Researcher: What surface does the binder cover on this target, an antibiotic biosynthesis monooxygenase from Cyanophyceae? The design is a 70-residue minibinder.

The target sequence is: MIERRWHGKVPQHLSEKFFHYLVDTGVRETIQLPGNLGARVLKNEKDEWVHFVLVTFWRSMEDITAFAGQDLSKAVLYPEDEKYELVPDLHVEHYEVVEDFQPGVET

The starting binder is: NVNLEEFFEAMKGMSYEEQKAYAASYSEEEQRELALEFAARLQGEERAEEYLEYFGVKGLIKRLINYLNQ

The predicted pose of the binder on its target:
């Protein structure tokens, strides 16, 4: 299982609208694709910024190409990002999920 | 040679339209230097050129003005 992480930040007063926008774009577009295993949105308020991390889970790096194209290290960005004064990372990171540990569950 | 903090200070108290006109009064090269310095503040110096290339000078100046007014 592959974890893809994208980070961006927006001003506090636009954060709620941006969250819904992020759900309508990055989340909705990824979870509908073959090989996607889910998505998670993380949030952290820091100074005047609200930081968002979109975490998407995939069966393989190959399954991500339908979303991100051939250069998987580049972020997928949208024209209306400017509306929210988004300060996006232009690159993303991928991690292999080696093992998942849960309380009271045997692996 | 331009300075981002002096640029911000000069625009304090201006209306949005006045701030746009003030920024536009700088030469294209000066605007580029301000935009690059702002990009470095947002993403660090090593990513600033790529950021400027992606958003363009006008895009970053617009974001700079919005940042000042939040």
């Amino acid at each position: 299982m592959i974890e893809r992480r994208w980070h961006g930040k927006v001003p506090q007063h636009l954060s709620e609208k941006f969250f819904h926008y992020l759900v309508d774009t990055g989340v909705r577009e990824t979870i509908q694709l073959p090989g996607n295993l889910g998505a998670r949105v993380l949030k952290n308020e820091k100074d005047e910024w609200v930081h968002f991390v979109l975490v998407t889970f995939w069966r393989s790096m190959e399954d991500i190409t339908a979303f991100a194209g051939q250069d998987l290290s580049k972020a997928v960005l949208y024209p209306e990002d400017e509306k929210y004064e988004l300060v996006p990372d232009l690159h993303v990171e991928h991690y292999e999920v080696v093992e998942d540990f849960q309380p009271g569950v045997e692996t | 040679n331009v300075n981002l903090e002096e640029f911000f200070e000069a625009m304090k108290g201006m209306s949005y339209e006045e701030q746009k006109a003030y920024a536009a009064s700088y030469s294209e090269e000066e605007q580029r230097e301000l935009a690059l310095e702002f990009a470095a503040r947002l993403q660090g110096e090593e990513r600033a050129e790529e950021y400027l290339e992606y958003f363009g000078v006008k895009g970053l100046i617009k974001r700079l003005i919005n940042y000042l007014n939040q």

Modeller: The modelled site is mostly loop, bordered by helix and strand, with a mixture of charged and nonpolar side chains. All structures and outcomes here are computed, and none is confirmed by experiment. Each mutant is compared with the reference, the best design so far. Initially that is the starting binder, which has no reliable placement on the target.

Researcher: Is complex formation favoured or disfavoured by R63→L, in the binder's fifth helix?

Modeller: Neither; predicted formation is about the same, so the reference stays. Leucine removes a positive charge, but neither version settles into a dependable position.

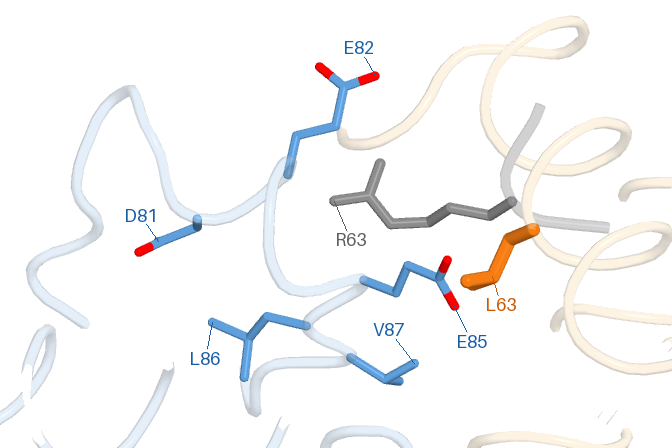
R63→L, with the old side chain in gray, the new one in orange, and target residues D81, E82, E85, L86 and V87 in blue. In every panel, a dashed line is a polar contact in that particular model; only those that persist from model to model count as bonds in the text.

Researcher: Is the binder improved by N66→I, in the same helix?

Modeller: It appears not; predicted binding worsens. A polar amide gives way to a branched hydrocarbon, but there are no trustworthy contacts to explain the loss.

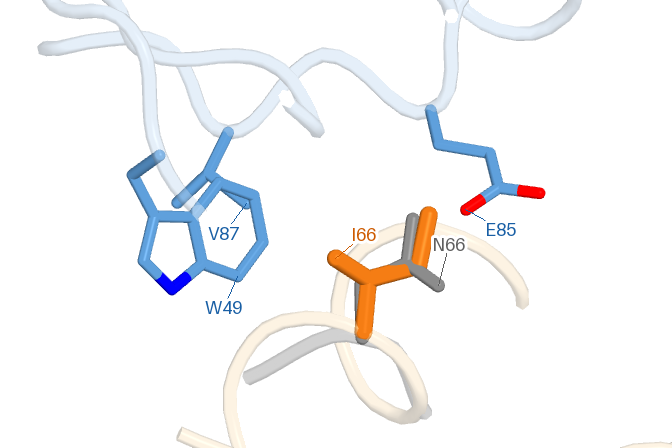
N66→I near target W49, E85 and V87, with the old binder laid onto the new pose.

Researcher: Are Q43→W, E50→N and R63→H, in the third, fourth and fifth helices, likely to strengthen binding?

Modeller: No, they are predicted to weaken it. They add a bulky ring and replace two charged residues. Placement remains uncertain, and their effects cannot be separated.

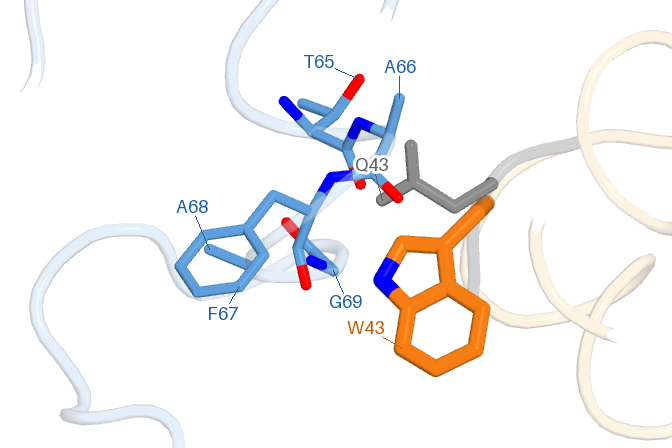
Q43→W near target T65, A66, F67, A68 and G69, with the old binder laid onto the new pose.

Researcher: Does Y51→W, in the fourth helix, impair binding?

Modeller: Yes, modelled binding is impaired. Tryptophan enlarges the aromatic side chain, but without a reliable pose I cannot say whether size is the cause.

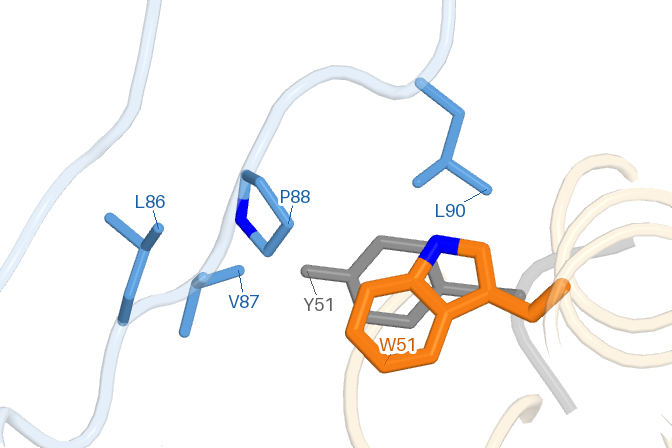
Y51→W beside target L86, V87, P88 and L90.

Researcher: Do L42→Y in the third helix and R63→N in the fifth favour complex formation?

Modeller: They disfavour it in the prediction. One brings an aromatic ring and the other removes a charge. Neither can be tied to a definite contact.

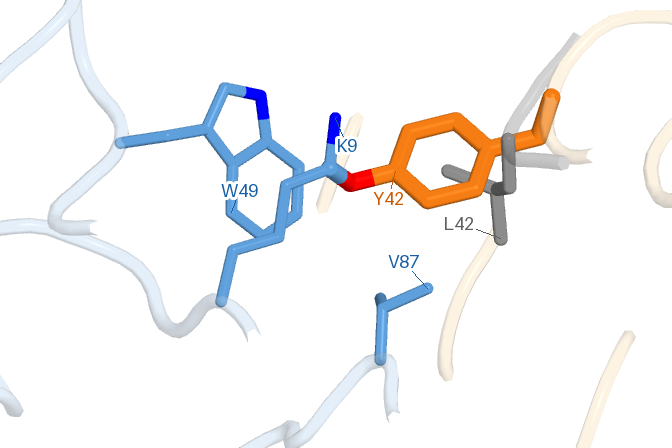
L42→Y beside target K9, W49 and V87.

Researcher: Does Y54→S, in the fourth helix, improve the binder?

Modeller: Apparently not; computed binding worsens. Serine keeps a hydroxyl but loses the ring and its reach. The docking is too uncertain to show what that costs.

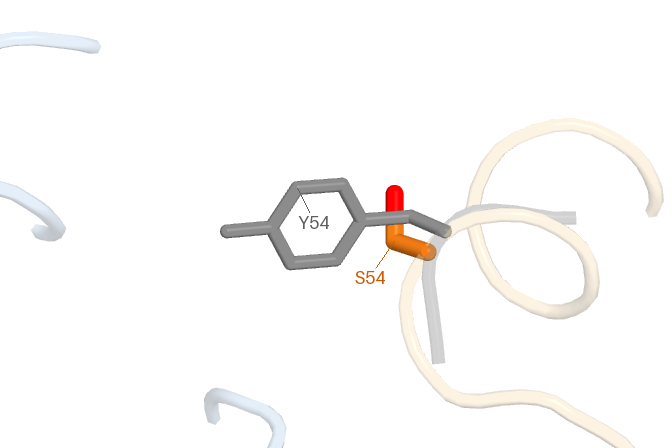
Y54→S, with the old binder laid onto the new pose and no target residue close enough to draw.

Researcher: Are L42→V and R47→N, in the third and fourth helices, likely to strengthen binding?

Modeller: No, weaker binding is expected. Both side chains shorten and a positive charge goes, again without a dependable pose to explain the result. The starting binder remains the reference.

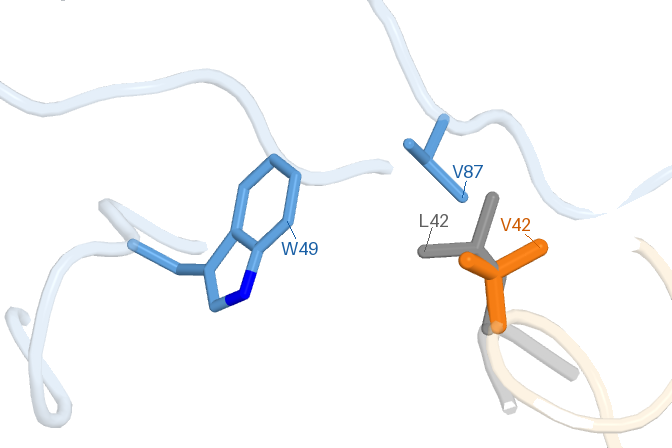
L42→V beside target W49 and V87.

Researcher: Do F55→R in the fourth helix and Y67→R in the fifth impair binding?

Modeller: No, they improve predicted binding, and this mutant becomes the reference. The binder now has a well-defined placement. Its R55 forms salt bridges with target D81 and E82, rests against E82, and hydrogen-bonds to the backbone of target L86. Its R67 forms a salt bridge with target E48.

The former aromatic residues offer these acidic groups no complementary charge, so the arginines plausibly help fix the binder's orientation. They arrive together, so neither earns the credit alone.

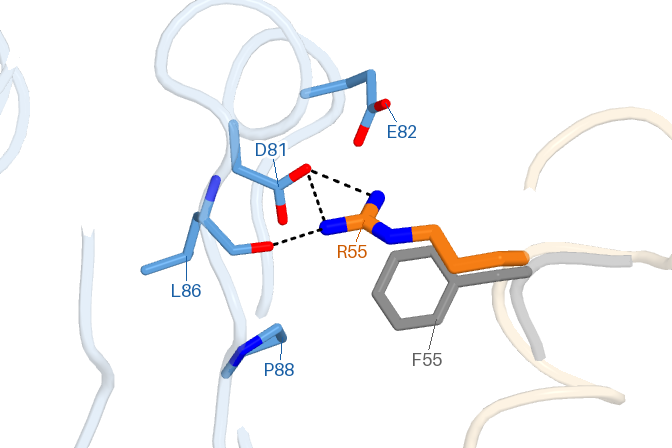
F55→R beside target D81, E82, L86 and P88.

Researcher: Is complex formation favoured or disfavoured by Y54→H?

Modeller: Strongly disfavoured, by prediction. In the reference, binder Y54 lies against target L77 and L90 and hydrogen-bonds to target D81. With histidine, the reliable placement disappears. Tyrosine probably suits this spot because its ring covers nonpolar surface while holding a hydroxyl within reach of the acid. Neither histidine nor the earlier serine offers that combination.

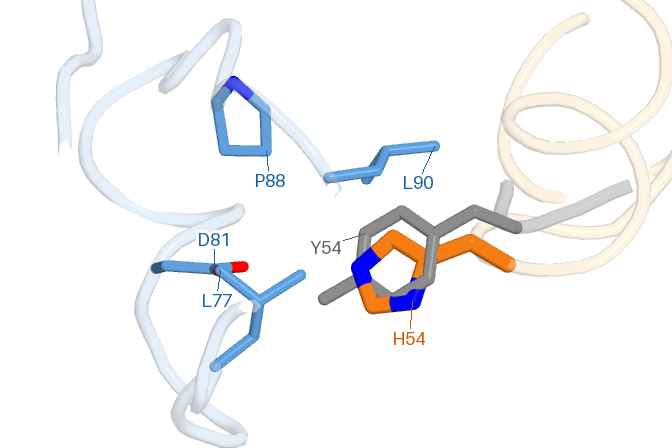
Y54→H beside target L77, D81, P88 and L90.

Researcher: Is the binder improved by E50→L and R55→I, in the fourth helix, with Q70→R at its tail?

Modeller: It appears not; predicted binding worsens sharply, and the pose becomes uncertain. In the reference, binder E50 meets target L90 and hydrogen-bonds to target H91, while binder Q70 hydrogen-bonds to target E85. Isoleucine cannot reproduce the salt bridges or side-chain hydrogen bond of binder R55. That is a plausible cause, although the other substitutions may contribute.

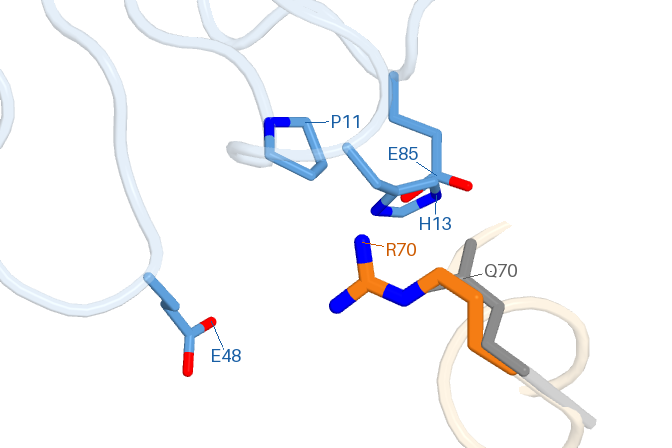
Q70→R near target P11, H13, E48 and E85, with the mutant laid onto the earlier design's pose.

Researcher: Is R63→M likely to strengthen binding?

Modeller: Yes, the prediction suggests so, and it is carried forward. Binder R63 forms a salt bridge with target E82, lies against E85 and hydrogen-bonds to the L86 backbone. Methionine keeps only the contact with target E85. Elsewhere, binder R55 loses its salt bridge to target E82, and binder Q70 its hydrogen bond to target E85.

In exchange, binder Y51 gains a hydrogen bond to the target's L86 backbone and contact with its V87, while binder Y54 settles against target D81. My inference is that methionine lets the fourth helix seat better, outweighing the lost polar contacts. Leucine's lack of effect here comes from a binder with no settled pose, so the two are not directly comparable.

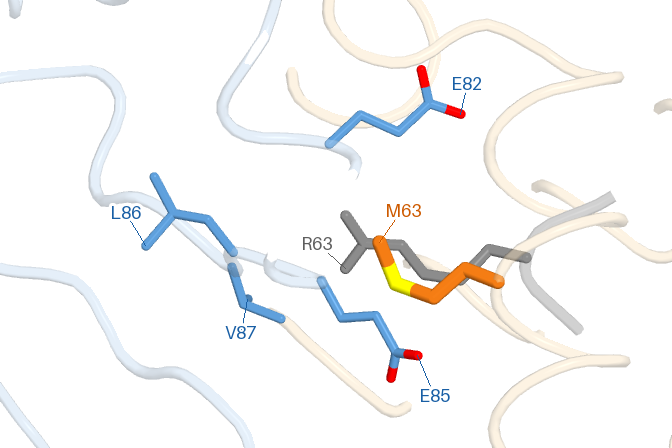
R63→M beside target E82, E85, L86 and V87.

Researcher: Do Q43→R, E50→L and R55→V together impair binding?

Modeller: Yes, modelled binding is severely impaired, and the binder can no longer be placed with confidence. In the reference, its Q43 touches target V87 and hydrogen-bonds to the backbone of target P88. The two nonpolar replacements cannot maintain the bonds from binder E50 to target H91 or from binder R55 to target D81 and L86. Both mutants that make binder positions 50 and 55 nonpolar fare badly, though neither isolates a position.

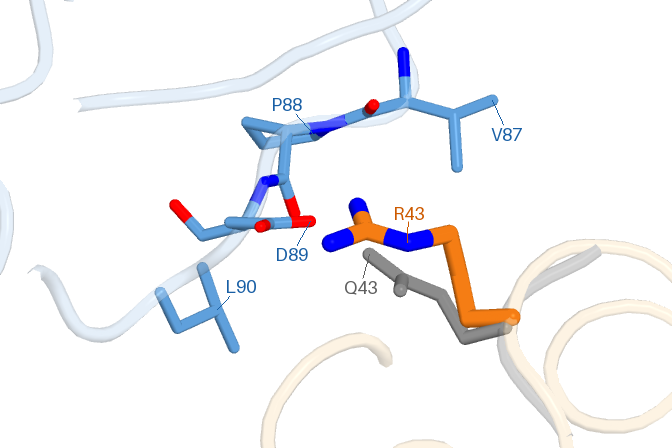
Q43→R near target V87, P88, D89 and L90, with the mutant laid onto the earlier design's pose.

Researcher: Does Y51→F favour or disfavour complex formation?

Modeller: It favours it in the prediction and joins the reference. Removing the hydroxyl sacrifices the hydrogen bond to the target's L86 backbone, but the ring still rests on target V87 and P88. The ring therefore seems to be the useful part. Perhaps the hydroxyl's bond does not repay the cost of taking it out of water; the contacts alone do not explain the gain.

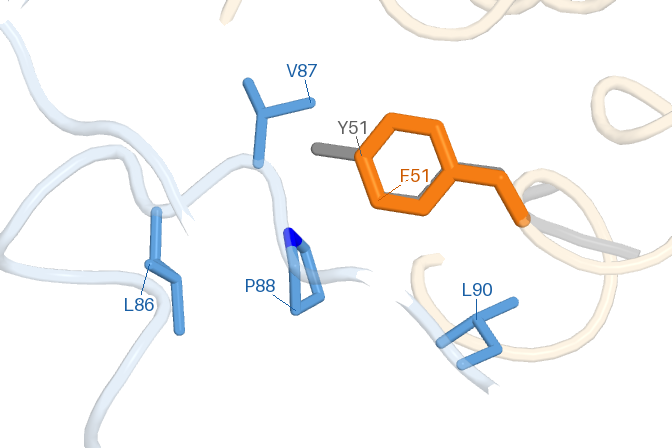
Y51→F beside target L86, V87, P88 and L90.

Researcher: Is the binder improved by F51→N?

Modeller: It appears not; computed binding is far worse. Where phenylalanine sits against target V87 and P88, asparagine only grazes them and target L90. A short polar amide is probably a poor cover for this nonpolar stretch of loop.

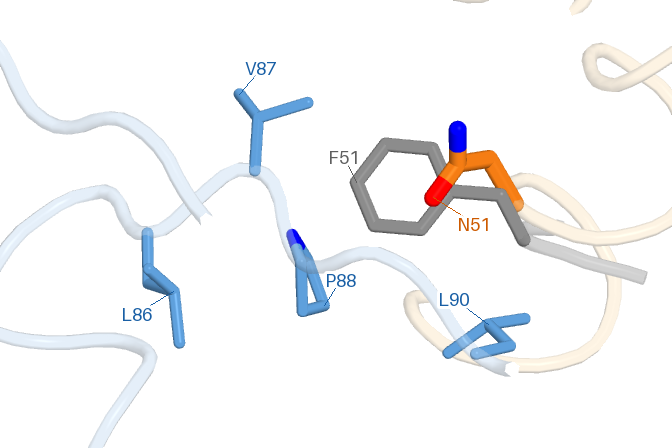
F51→N beside target L86, V87, P88 and L90.

Researcher: Are E37→Q and Q43→A in the third helix, with G59→A in the fifth, likely to strengthen binding?

Modeller: Yes, stronger binding is predicted, and all three enter the reference. Binder position 37 has no persistent target contact either way. Binder A43 gives up glutamine's hydrogen bond to the target's P88 backbone and only brushes its V87. Binder A59 now nestles against target E82, which glycine scarcely reaches. That added methyl may help, as may alanine's preference for helices, but no single substitution can be credited.

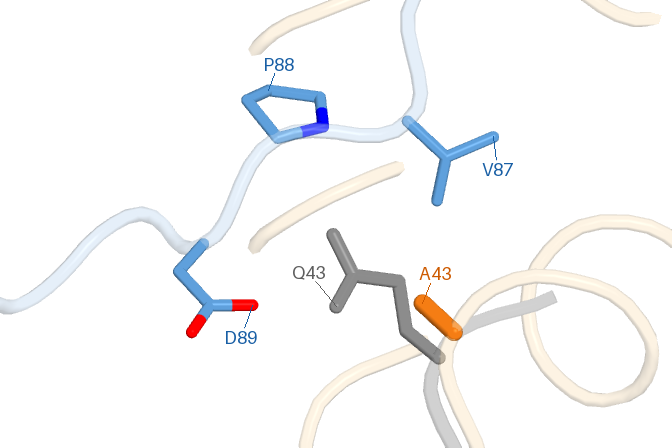
Q43→A beside target V87, P88 and D89.

Researcher: Do L42→N, E46→D and R67→F, across the third to fifth helices, impair binding?

Modeller: Yes, predicted binding is impaired. Binder position 42 keeps its backbone hydrogen bond to target K9 and its contact with target W49, but loses target V87. Binder position 46 makes no steady contact in either form. Binder R67 pairs with target E48 and leans on target W49, whereas phenylalanine merely skims E48. Lost nonpolar contact and lost charge pairing could both contribute.

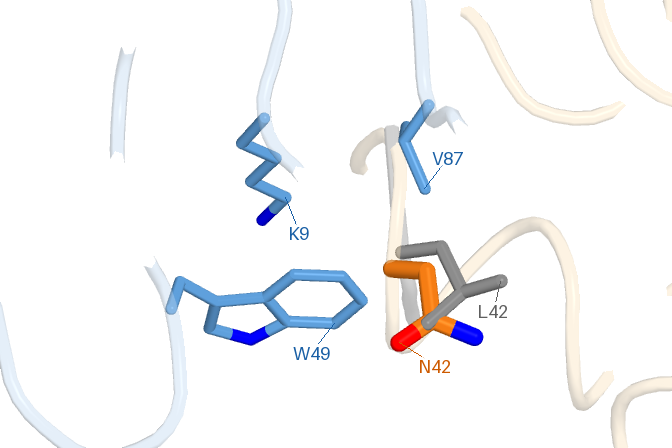
L42→N beside target K9, W49 and V87.

Researcher: Is complex formation favoured or disfavoured by A43→M, F51→I and N66→K?

Modeller: Strongly disfavoured in the model. Binder M43 gains contact with target V87, but binder I51 loses it, keeping only target P88. Binder K66 hardly reaches target E85, to which asparagine hydrogen-bonds, and binder A59 comes away from target E82. The blame cannot be divided, but placing a positive charge near an acid evidently does not guarantee a salt bridge.

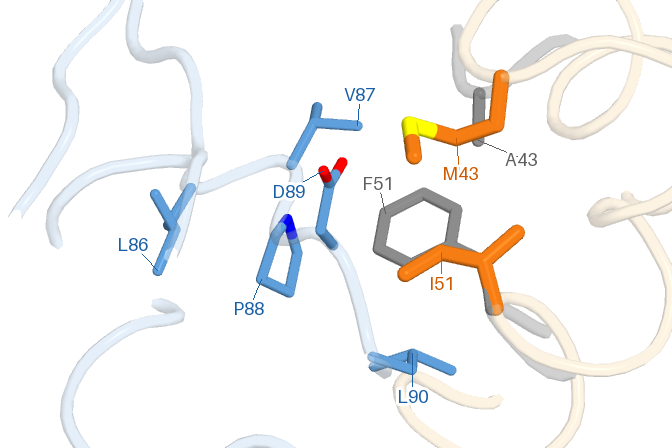
F51→I and A43→M beside target L86, V87, P88, D89 and L90.

Researcher: Is the binder improved by F7→A, in its first helix?

Modeller: It appears not; predicted binding hardly changes, and the reference stays. Neither side chain makes lasting contact with the target, which fits that result.

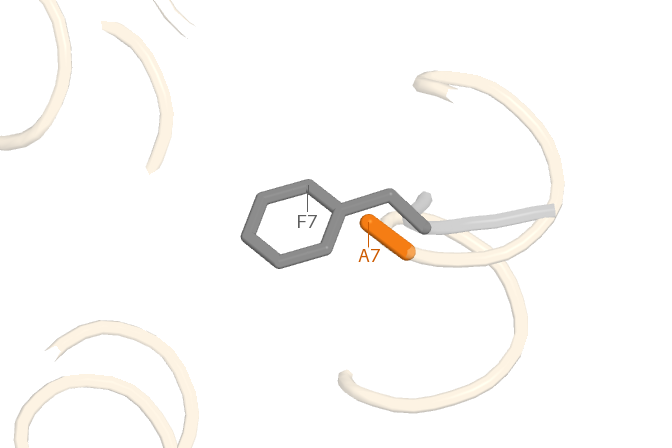
F7→A, with no target residue close enough to draw.

Researcher: Which design is best overall?

Modeller: The one carrying E37→Q, Q43→A, Y51→F, F55→R, G59→A, R63→M and Y67→R. Its predicted binding is far better than the starting binder's, and its interface is modelled with confidence.

Its sequence is: NVNLEEFFEAMKGMSYEEQKAYAASYSEEEQRELALQFAARLAGEERAEEFLEYRGVKALIKMLINRLNQ

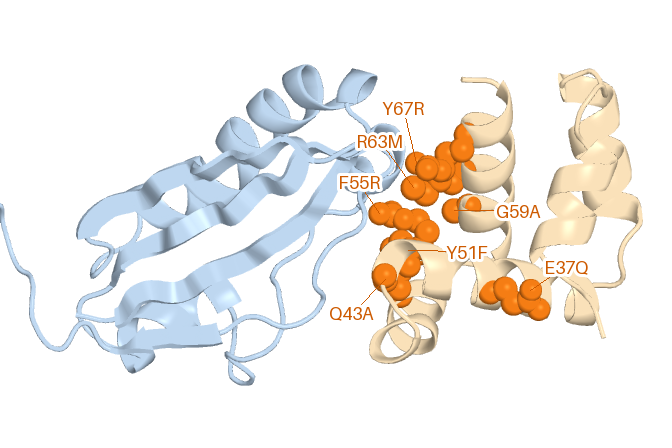
The whole final complex, with the target in pale blue, the binder in pale orange, and side chains that differ from the start as orange spheres.

Researcher: What does this target want from a binder?

Modeller: The predictions favour aromatic rings against its nonpolar loop residues and arginines against its acids. On the binder's fourth helix, that means phenylalanine at 51 over target V87 and P88, and tyrosine at 54 against target L77, P88 and L90, hydrogen-bonded to D81. Arginines at binder positions 55 and 67, favoured as a pair, reach target D81 and E48. On the fifth helix, the predictions favour uncharged packing: methionine at 63 against target E85 and, less certainly, alanine at 59 against target E82.

Around these, the best model keeps binder L42 against target W49 and V87, binder R47 paired with target D89, and hydrogen bonds from binder E50 and N66 to target H91 and E85. Binder Q70 rests on target H13. The individual worth of these contacts is less well established.

The predictions argue against shrinking binder Y54, putting asparagine or tryptophan at 51, and combinations that replace either anchoring arginine with a nonpolar residue. They do not favour keeping every polar bond: at binder positions 51 and 63, the preferred side chains give up such bonds while retaining their packing.